Interviewer: The target is the ferrous iron transporter FeoA-like domain-containing protein from Methanosarcinaceae.

Target sequence: MIAENSHLSLNPSLKTTTLSSMEPKKAGKISHLETKNTGILQKLIAMGILPGMPVTLLRRSPSYLFEVDQTRYAVDREIANHIYVSY

Starting nanobody, numbered sequentially along the chain: QLQLVESGGGLVQAGGSLRLSCTASGFSGVMGWFRQGPGKEREFVASIIWEIGTTYYADSVKGRFTISRDNAKNTLYLQMNSLKSEDTAVYYCAASDAIKLGRTPFPSNYDYWGKGTRVTVSS

Modelled complex:
């Protein structure tokens, strides 16, 4: 589980990372939101940041600027760490 | 140490109903029901995010099963209506500290498991 399947996977493309670790300007999809803090979860839901939506990270500094379904958001690292993306 | 205790299983005729219960002492994360039929892997049935009440269902049970909670009694329920022989299984209550909104519930995402309660649906 530590290494991605750096080896002989037939479908090695499915990588899941946090938004904070996402490569800028790569297109992805929000795979899930993960937190023990229901307040953060409710905030993300209220912002419209939901599993299944397309996402692109635009910049990491001074805050995480990203686009979900044509809407742009800026959040700090704490929030970005709870948004998981696949691409 | 979190303790999960299921009850309410039994024998029921097809088309009938049962309600399963699971007592969970003070848990606030995600809870769910899984089942394992004869010769099958454990499969997801339903889950609920305890504090906010959001629910998810496997396609095979949507419209027939309802997951709910009683916060005052720390009890999770699964109301099962319109039962079919395919619903025959041991049903497990499960819990995880982390909330994973949007993840297909795999058993490996749950840290705590009950011992199971058997449901048999006769034709």
């Amino acid at each position: 589980m530590i290494a991605e399947n750096s080896h002989l996977s037939l479908n090695p493309s499915l990588k899941t990372t946090t938004l904070s670790s996402m490569e800028p300007k790569k297109a992805g999809k929000i795979s899930h939101l993960e937190t023990k803090n229901t307040g953060i979860l409710q905030k993300l839901i209220a912002m419209g940041i939901l599993p299944g939506m397309p996402v692109t990270l635009l910049r990491r500094s001074p805050s995480y600027l990203f686009e979900v379904d044509q809407t742009r958001y800026a959040v700090d690292r704490e929030i970005a760490n709870h948004i998981y993306v696949s691409y | 140490q979190l303790q999960l205790v299921e009850s309410g299983g039994g024998l029921v005729q097809a088309g009938g109903s049962l309600r399963l219960s699971c007592t969970a002492s003070g848990f606030s994360g995600v809870m769910g029901w899984f089942r394992q039929g004869p010769g099958k892997e454990r499969e997801f049935v339903a889950s609920i995010i305890w504090e906010i009440g959001t629910t998810y269902y496997a396609d095979s049970v949507k419209g027939r099963f309802t997951i709910s909670r009683d916060n005052a009694k720390n009890t999770l329920y699964l109301q099962m209506n319109s039962l079919k022989s395919e619903d025959t299984a041991v049903y497990y209550c499960a819990a995880s500290d982390a909330i994973k909104l949007g993840r297909t519930p795999f058993p490996s995402n749950y840290d705590y498991w009950g011992k199971g309660t058997r449901v048999t649906v006769s034709s």

Designer: Every structure and effect described here comes from computational prediction, not measurement.

Interviewer: What does E51S+G102Y do to the nanobody?

Designer: The predicted effect is negative. In the starting design, binder E51 hydrogen-bonds to T38 in a target helix, while G102 grazes target S31, H32 and P51. The variant has no reliable placement. Serine may fall short of T38, or tyrosine may crowd the space around glycine.

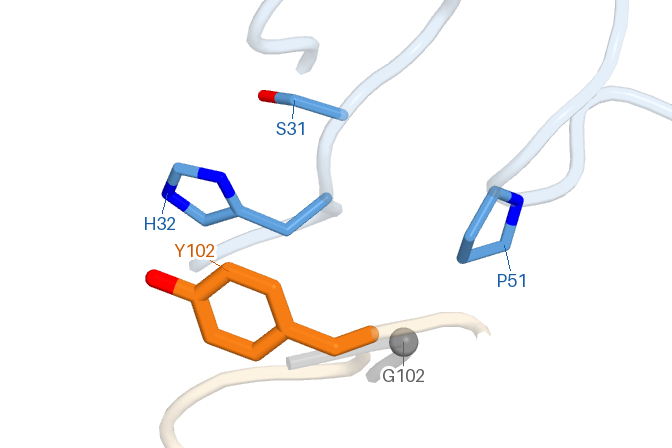
G102Y is shown near target S31, H32 and P51, with the old side chain gray, the new one orange and target residues blue. Throughout, dashed lines are the polar contacts of just the one model drawn; the text goes by what most predictions agree on, which may be fewer bonds.

Interviewer: How about A98L+K100R+L101N+R103E?

Designer: Negative, and the predicted complex is uncertain. Binder L101 normally nestles among target L33, L41, I45 and P51, a nonpolar patch that probably suits asparagine poorly. But K100's contact with target E34 and R103's hydrogen bond to target H32 are also at stake, so no single substitution takes the blame.

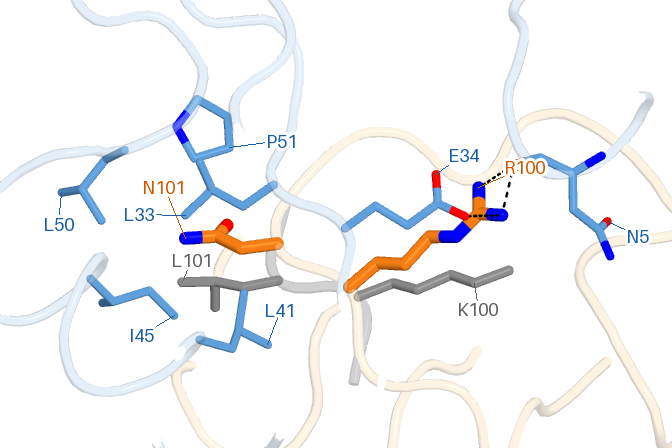
L101N and K100R appear with target residues including L33, E34, L41 and I45.

Interviewer: And I99S+R103N?

Designer: That pair has a negative predicted effect. Binder I99 makes a backbone hydrogen bond with target T35 and rests its side chain against target L41. Serine offers little nonpolar surface, and asparagine has less reach than arginine toward target H32. Without a dependable pose, both explanations remain inferences.

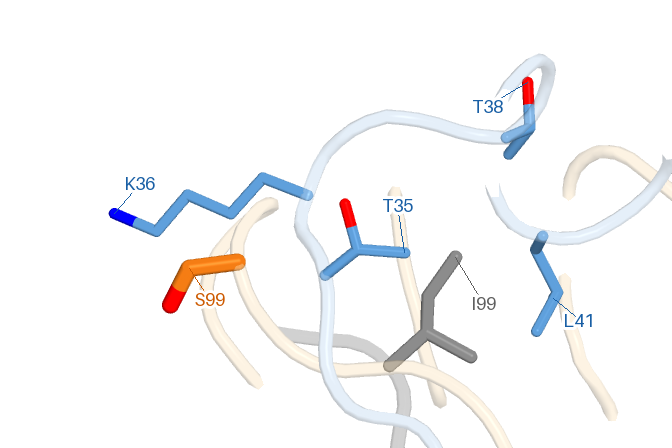
I99S is overlaid on the earlier pose beside target T35, K36, T38 and L41.

Interviewer: What happens with A98S+G102P?

Designer: The effect is negative, with no settled arrangement predicted. Both original residues only brush the target. Proline restricts the backbone where glycine allows freedom, so it might disturb neighboring binder L101, though the contacts don't establish that.

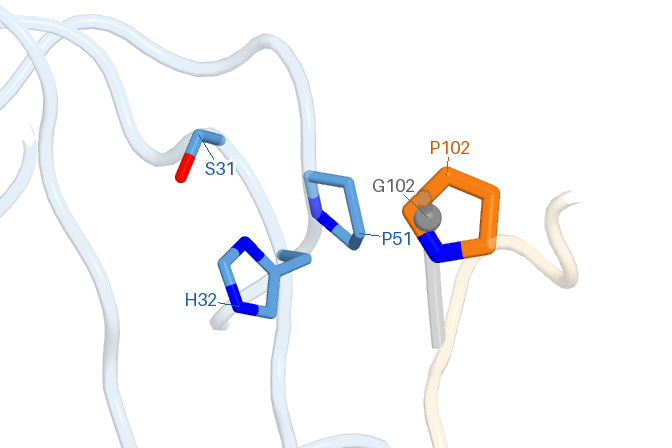
G102P is drawn with target S31, H32 and P51.

Interviewer: What about E51Q+I52H+I99H+R103E?

Designer: It comes out negative. These binder positions originally meet target T38, Q42, L41 and H32, respectively, and the variant cannot be placed with confidence. Trading two nonpolar isoleucines for polar rings may weaken packing along the target helix.

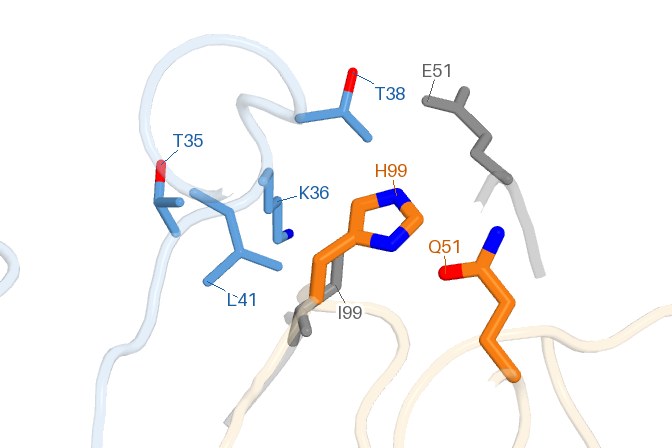
I99H and E51Q are shown by target T35, K36, T38 and L41.

Interviewer: What does K100A do alone?

Designer: Its predicted effect is negative. Binder K100 lies against target E34, and with alanine the pose becomes uncertain. Because this substitution is isolated, it suggests that length, positive charge or both matter beside that acidic residue.

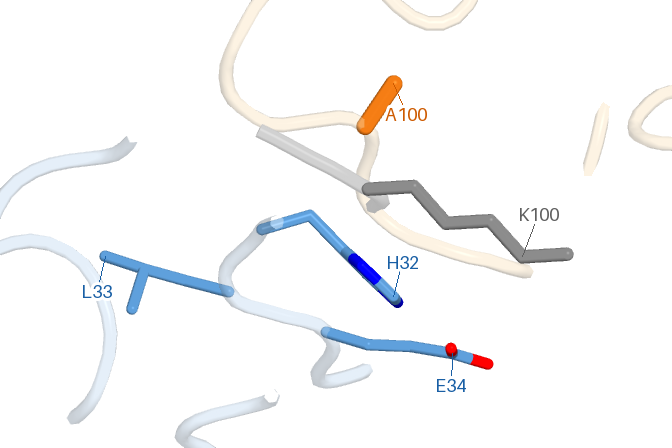
K100A is laid onto the earlier pose near target H32, L33 and E34.

Interviewer: How does A98T+I99L+L101V+T104N fare?

Designer: The prediction is negative, with no trustworthy pose. Binder positions 99 and 101, which both contact target L41 in the starting design, stay nonpolar but change shape. Valine may be too short for leucine's patch, although the accompanying substitutions prevent a firm conclusion.

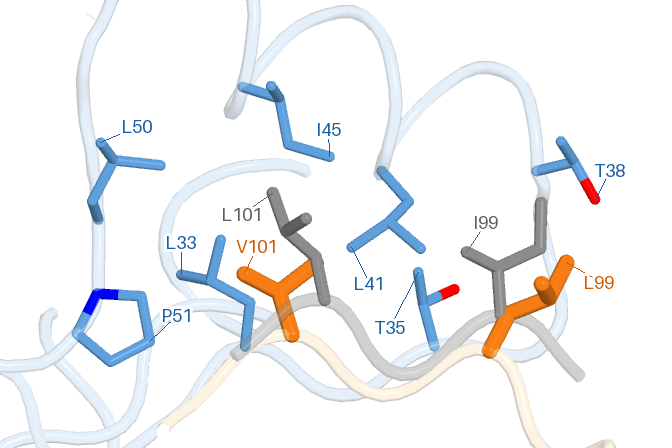
L101V and I99L appear with target residues including L33, T35, L41 and I45.

Interviewer: And I99K+L101M?

Designer: Here too the predicted effect is negative, and the new contacts are unresolved. Lysine brings a charge to where binder I99 meets nonpolar target L41, while methionine replaces branched L101 with a more flexible chain. Either could be costly.

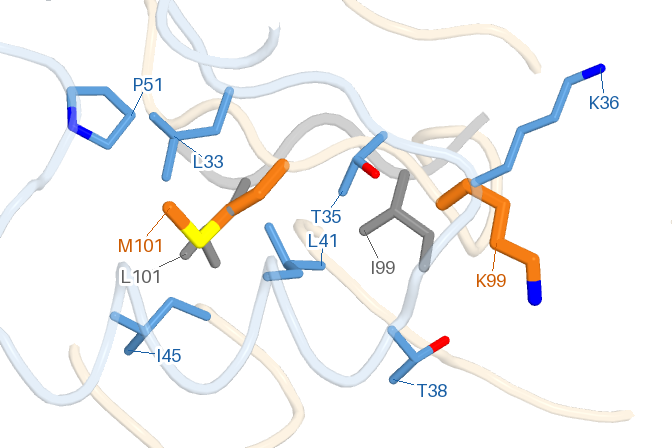
L101M and I99K are drawn near target L33, T35, L41, I45 and P51.

Interviewer: What comes of V30I+A98S+L101G+S108L?

Designer: A negative effect, so the starting sequence remains the working design. Binder V30 and S108 have no consistent target contact, whereas glycine removes L101's entire side chain from the nonpolar patch. That is the likeliest cause, though no clear pose emerges to support it.

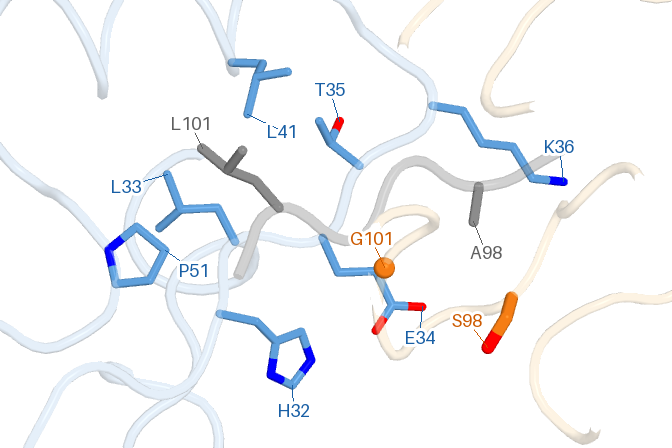
L101G and A98S are superimposed on the earlier pose by target L33, E34, K36 and L41.

Interviewer: What about R103L+S108N?

Designer: The predicted effect is positive, and this becomes the working design. Binder L103 gives up arginine's hydrogen bond to target H32 but still lies against that residue. Position 108 stays without steady contact. The pose shifts, bringing binder F106 against target L10. Better nonpolar packing may explain the gain, but neither substitution is isolated.

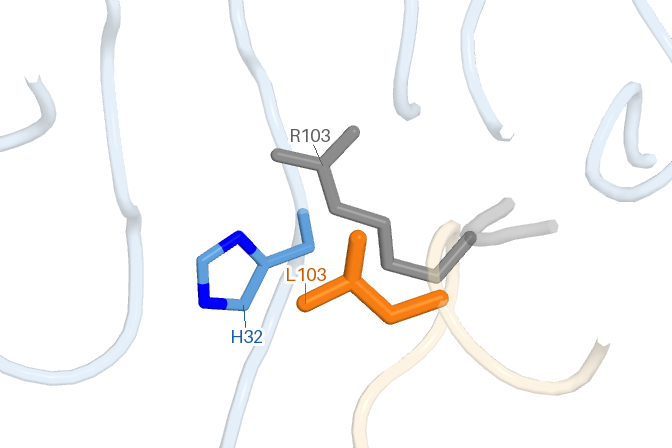
R103L is shown beside target H32, with the old binder laid onto the new pose.

Interviewer: On that background, what does A98T do?

Designer: It has a positive effect and is carried forward. Binder A98 contacts target K36 in this background, while T98 contacts target E34. Threonine's larger, branched side chain plausibly fits better against the target strand.

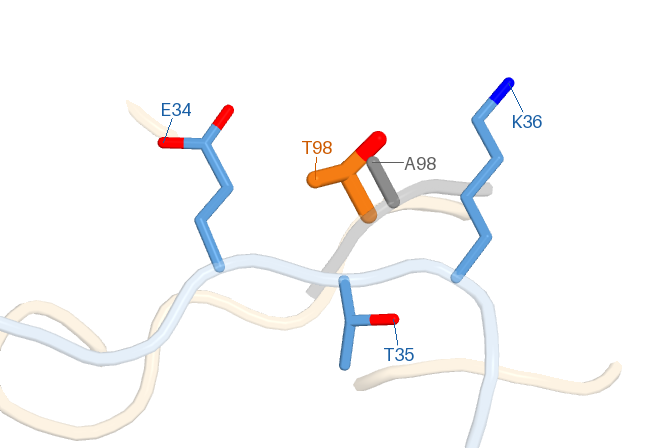
A98T appears alongside target E34, T35 and K36.

Interviewer: And K100A+P105L?

Designer: Strongly negative. Binder A100 only skims target H32, L33 and E34, losing lysine's firmer contact with E34, although T98 picks up target K36. Neither residue at binder position 105 makes steady contact. The result agrees with K100A alone, but losing proline may also alter the loop.

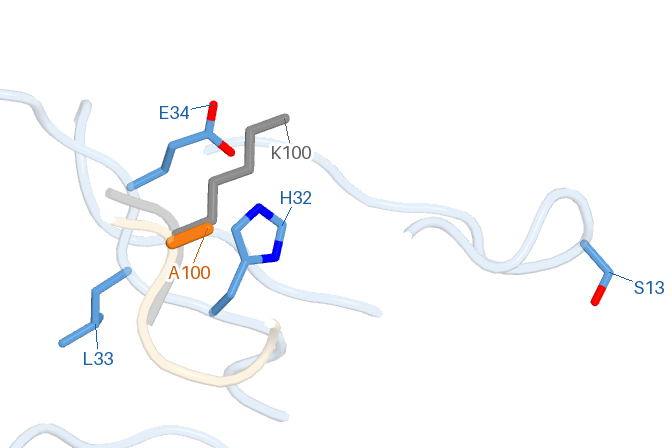
K100A is drawn with target S13, H32, L33 and E34.

Interviewer: How does I99L+L101P+F106D+D111E compare?

Designer: Its predicted effect is strongly negative, leaving no credible placement. Binder L101 shares a backbone hydrogen bond with target L33, and proline, lacking an amide hydrogen, is poorly suited to such strand pairing. Aspartate also puts a charge where F106 meets target L10. Both may contribute.

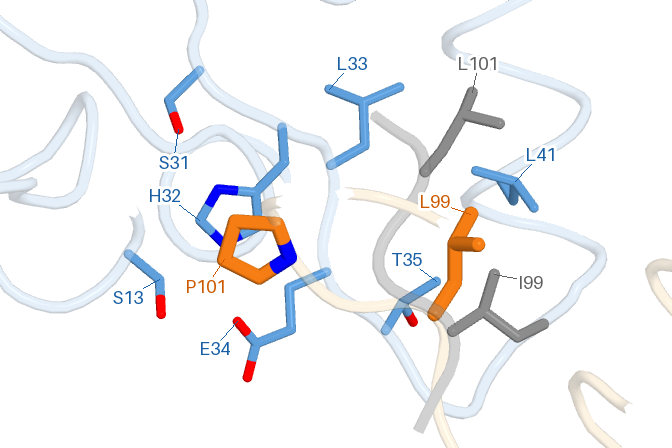
I99L and L101P are overlaid on the earlier pose near target L33, T35 and L41.

Interviewer: What about L101F by itself?

Designer: The effect is positive, so F101 enters the working design. It keeps the backbone bond to target L33 and the contacts with L33, L41, I45 and P51. The pose shifts, and binder T98 gains target K36. The larger aromatic side chain may cover the nonpolar patch more fully.

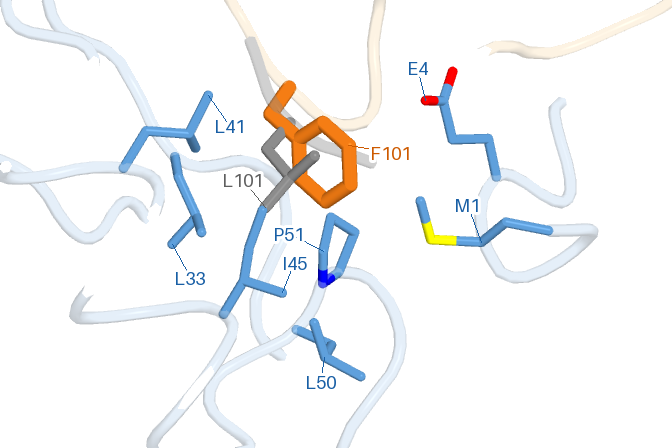
L101F is shown among target residues including L33, L41, I45 and P51.

Interviewer: And D97F+L103V?

Designer: This variant's predicted effect is negative. Binder position 97 still only grazes target T35 and K36, and V103 still meets target H32. The losses lie elsewhere: binder I99 loses target L41, and K100 loses a contact it has with target H32 in the working design. The substitutions may therefore act through their neighbors.

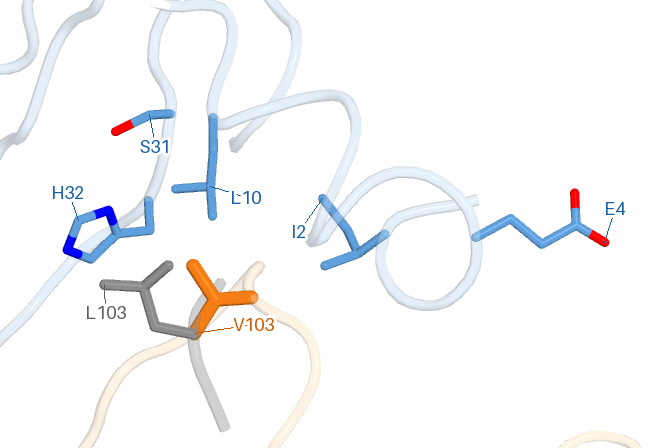
L103V appears with target I2, E4, L10, S31 and H32.

Interviewer: What does E51L do?

Designer: It has a negative predicted effect. Binder L51 still touches target T38 but cannot make glutamate's side-chain hydrogen bond, and the pose shifts. Contact alone seems insufficient here; the threonine apparently favors a polar partner that can reach it.

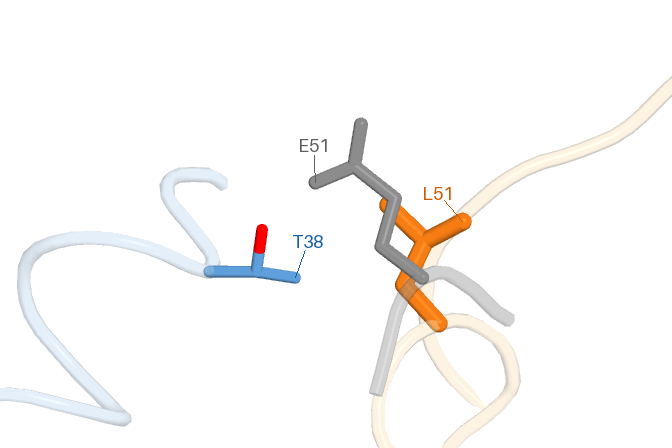
E51L is drawn beside target T38.

Interviewer: How about I52P+Y56R+L103N+T104I?

Designer: The effect is strongly negative. Binder N103 hydrogen-bonds to target H32 and touches P12, but much is lost as the pose moves. The working design's Y56 contact and T104 hydrogen bonds with target E4 disappear, and P52 scarcely reaches target Q42. Binder E51 also loses its bond to target T38, and T98 its contact with target K36. A new hydrogen bond apparently cannot offset all that.

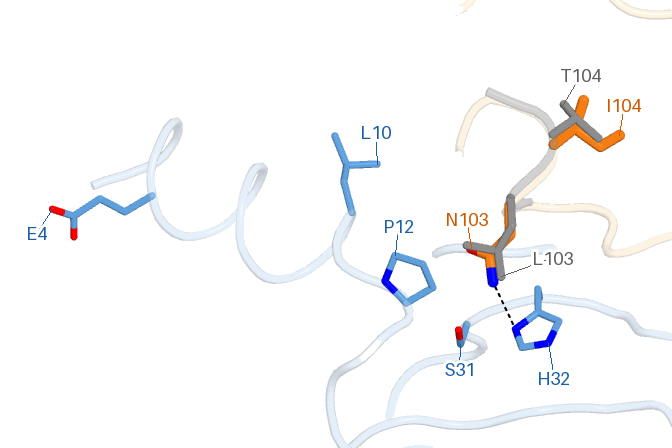
L103N and T104I are shown with target E4, L10, P12, S31 and H32.

Interviewer: What happens with G29K+K100R+F101L+T104E?

Designer: The predicted effect is positive, and all four substitutions are kept. In a shifted pose, binder K29 reaches target K36 and hydrogen-bonds to its backbone, where glycine had no steady contact. R100 forms a salt bridge with target E34, giving up lysine's contact with H32. L101 holds the same patch as phenylalanine, while E104 loses the bonds to target E4. The new polar interactions plausibly outweigh the losses, but this doesn't show that leucine beats phenylalanine.

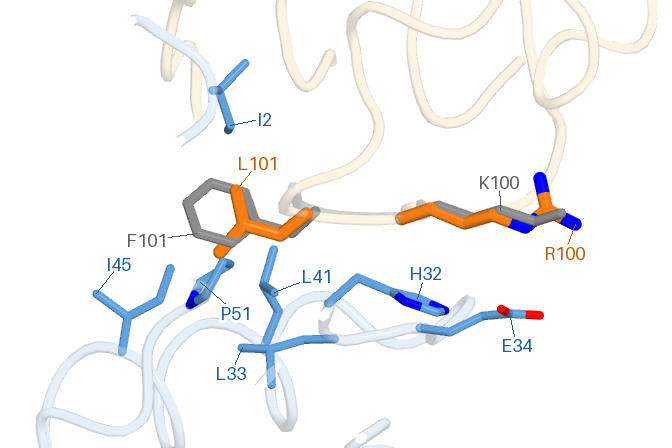
F101L and K100R appear near target H32, L33, E34, L41, I45 and P51.

Interviewer: And I52S+T98Y+L101R+E104W?

Designer: Strongly negative, with no reliable complex predicted. Arginine puts a charge at the binder position facing the nonpolar patch. Serine also shrinks I52, which now meets target T38 and Q42, and tyrosine may crowd T98's place along target E34, T35 and K36. Their shares cannot be separated.

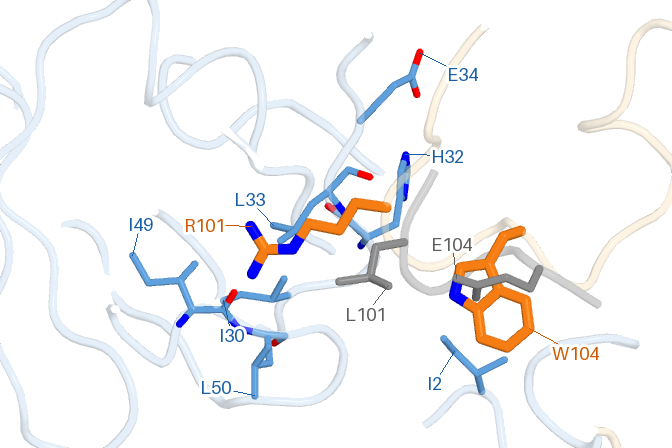
L101R and E104W are laid onto the earlier pose near target residues including H32, L33, I49 and L50.

Interviewer: Which design is best overall?

Designer: The one carrying G29K+A98T+K100R+R103L+T104E+S108N relative to the start. The combined predicted effect is strongly positive, and its interface is modelled with confidence.

Its sequence is: QLQLVESGGGLVQAGGSLRLSCTASGFSKVMGWFRQGPGKEREFVASIIWEIGTTYYADSVKGRFTISRDNAKNTLYLQMNSLKSEDTAVYYCAASDTIRLGLEPFPNNYDYWGKGTRVTVSS

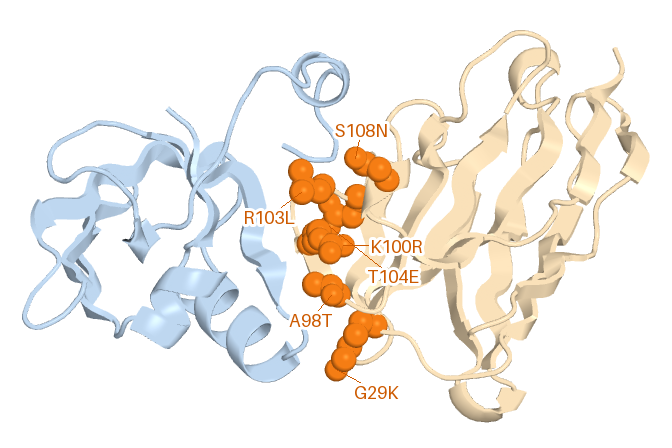
The whole final complex shows the target in pale blue and the binder in pale orange, with side chains that differ from the start as orange spheres.

Interviewer: So what does this target want from a binder?

Designer: The predictions favor a loop that pairs with the target strand, through backbone hydrogen bonds from binder positions 99 and 101 to target T35 and L33. They favor isoleucine at 99 against target L41, and leucine or phenylalanine at 101 against target L33, L41, I45 and P51.

Around that core, they favor threonine at binder 98, a long, positively charged side chain at 100 facing target E34, and glutamate at 51 bonding to target T38. Binder I52 against the helix, L103 against target H32 and K29 reaching target K36 also fit, though their evidence comes only from combined substitutions.

The clearest things to avoid are trimming position 100 to alanine and removing the hydrogen bond at 51. Less directly, the predictions also disfavor polar or charged residues at 99 and 101, a small side chain at 101, and proline in or beside the paired backbone.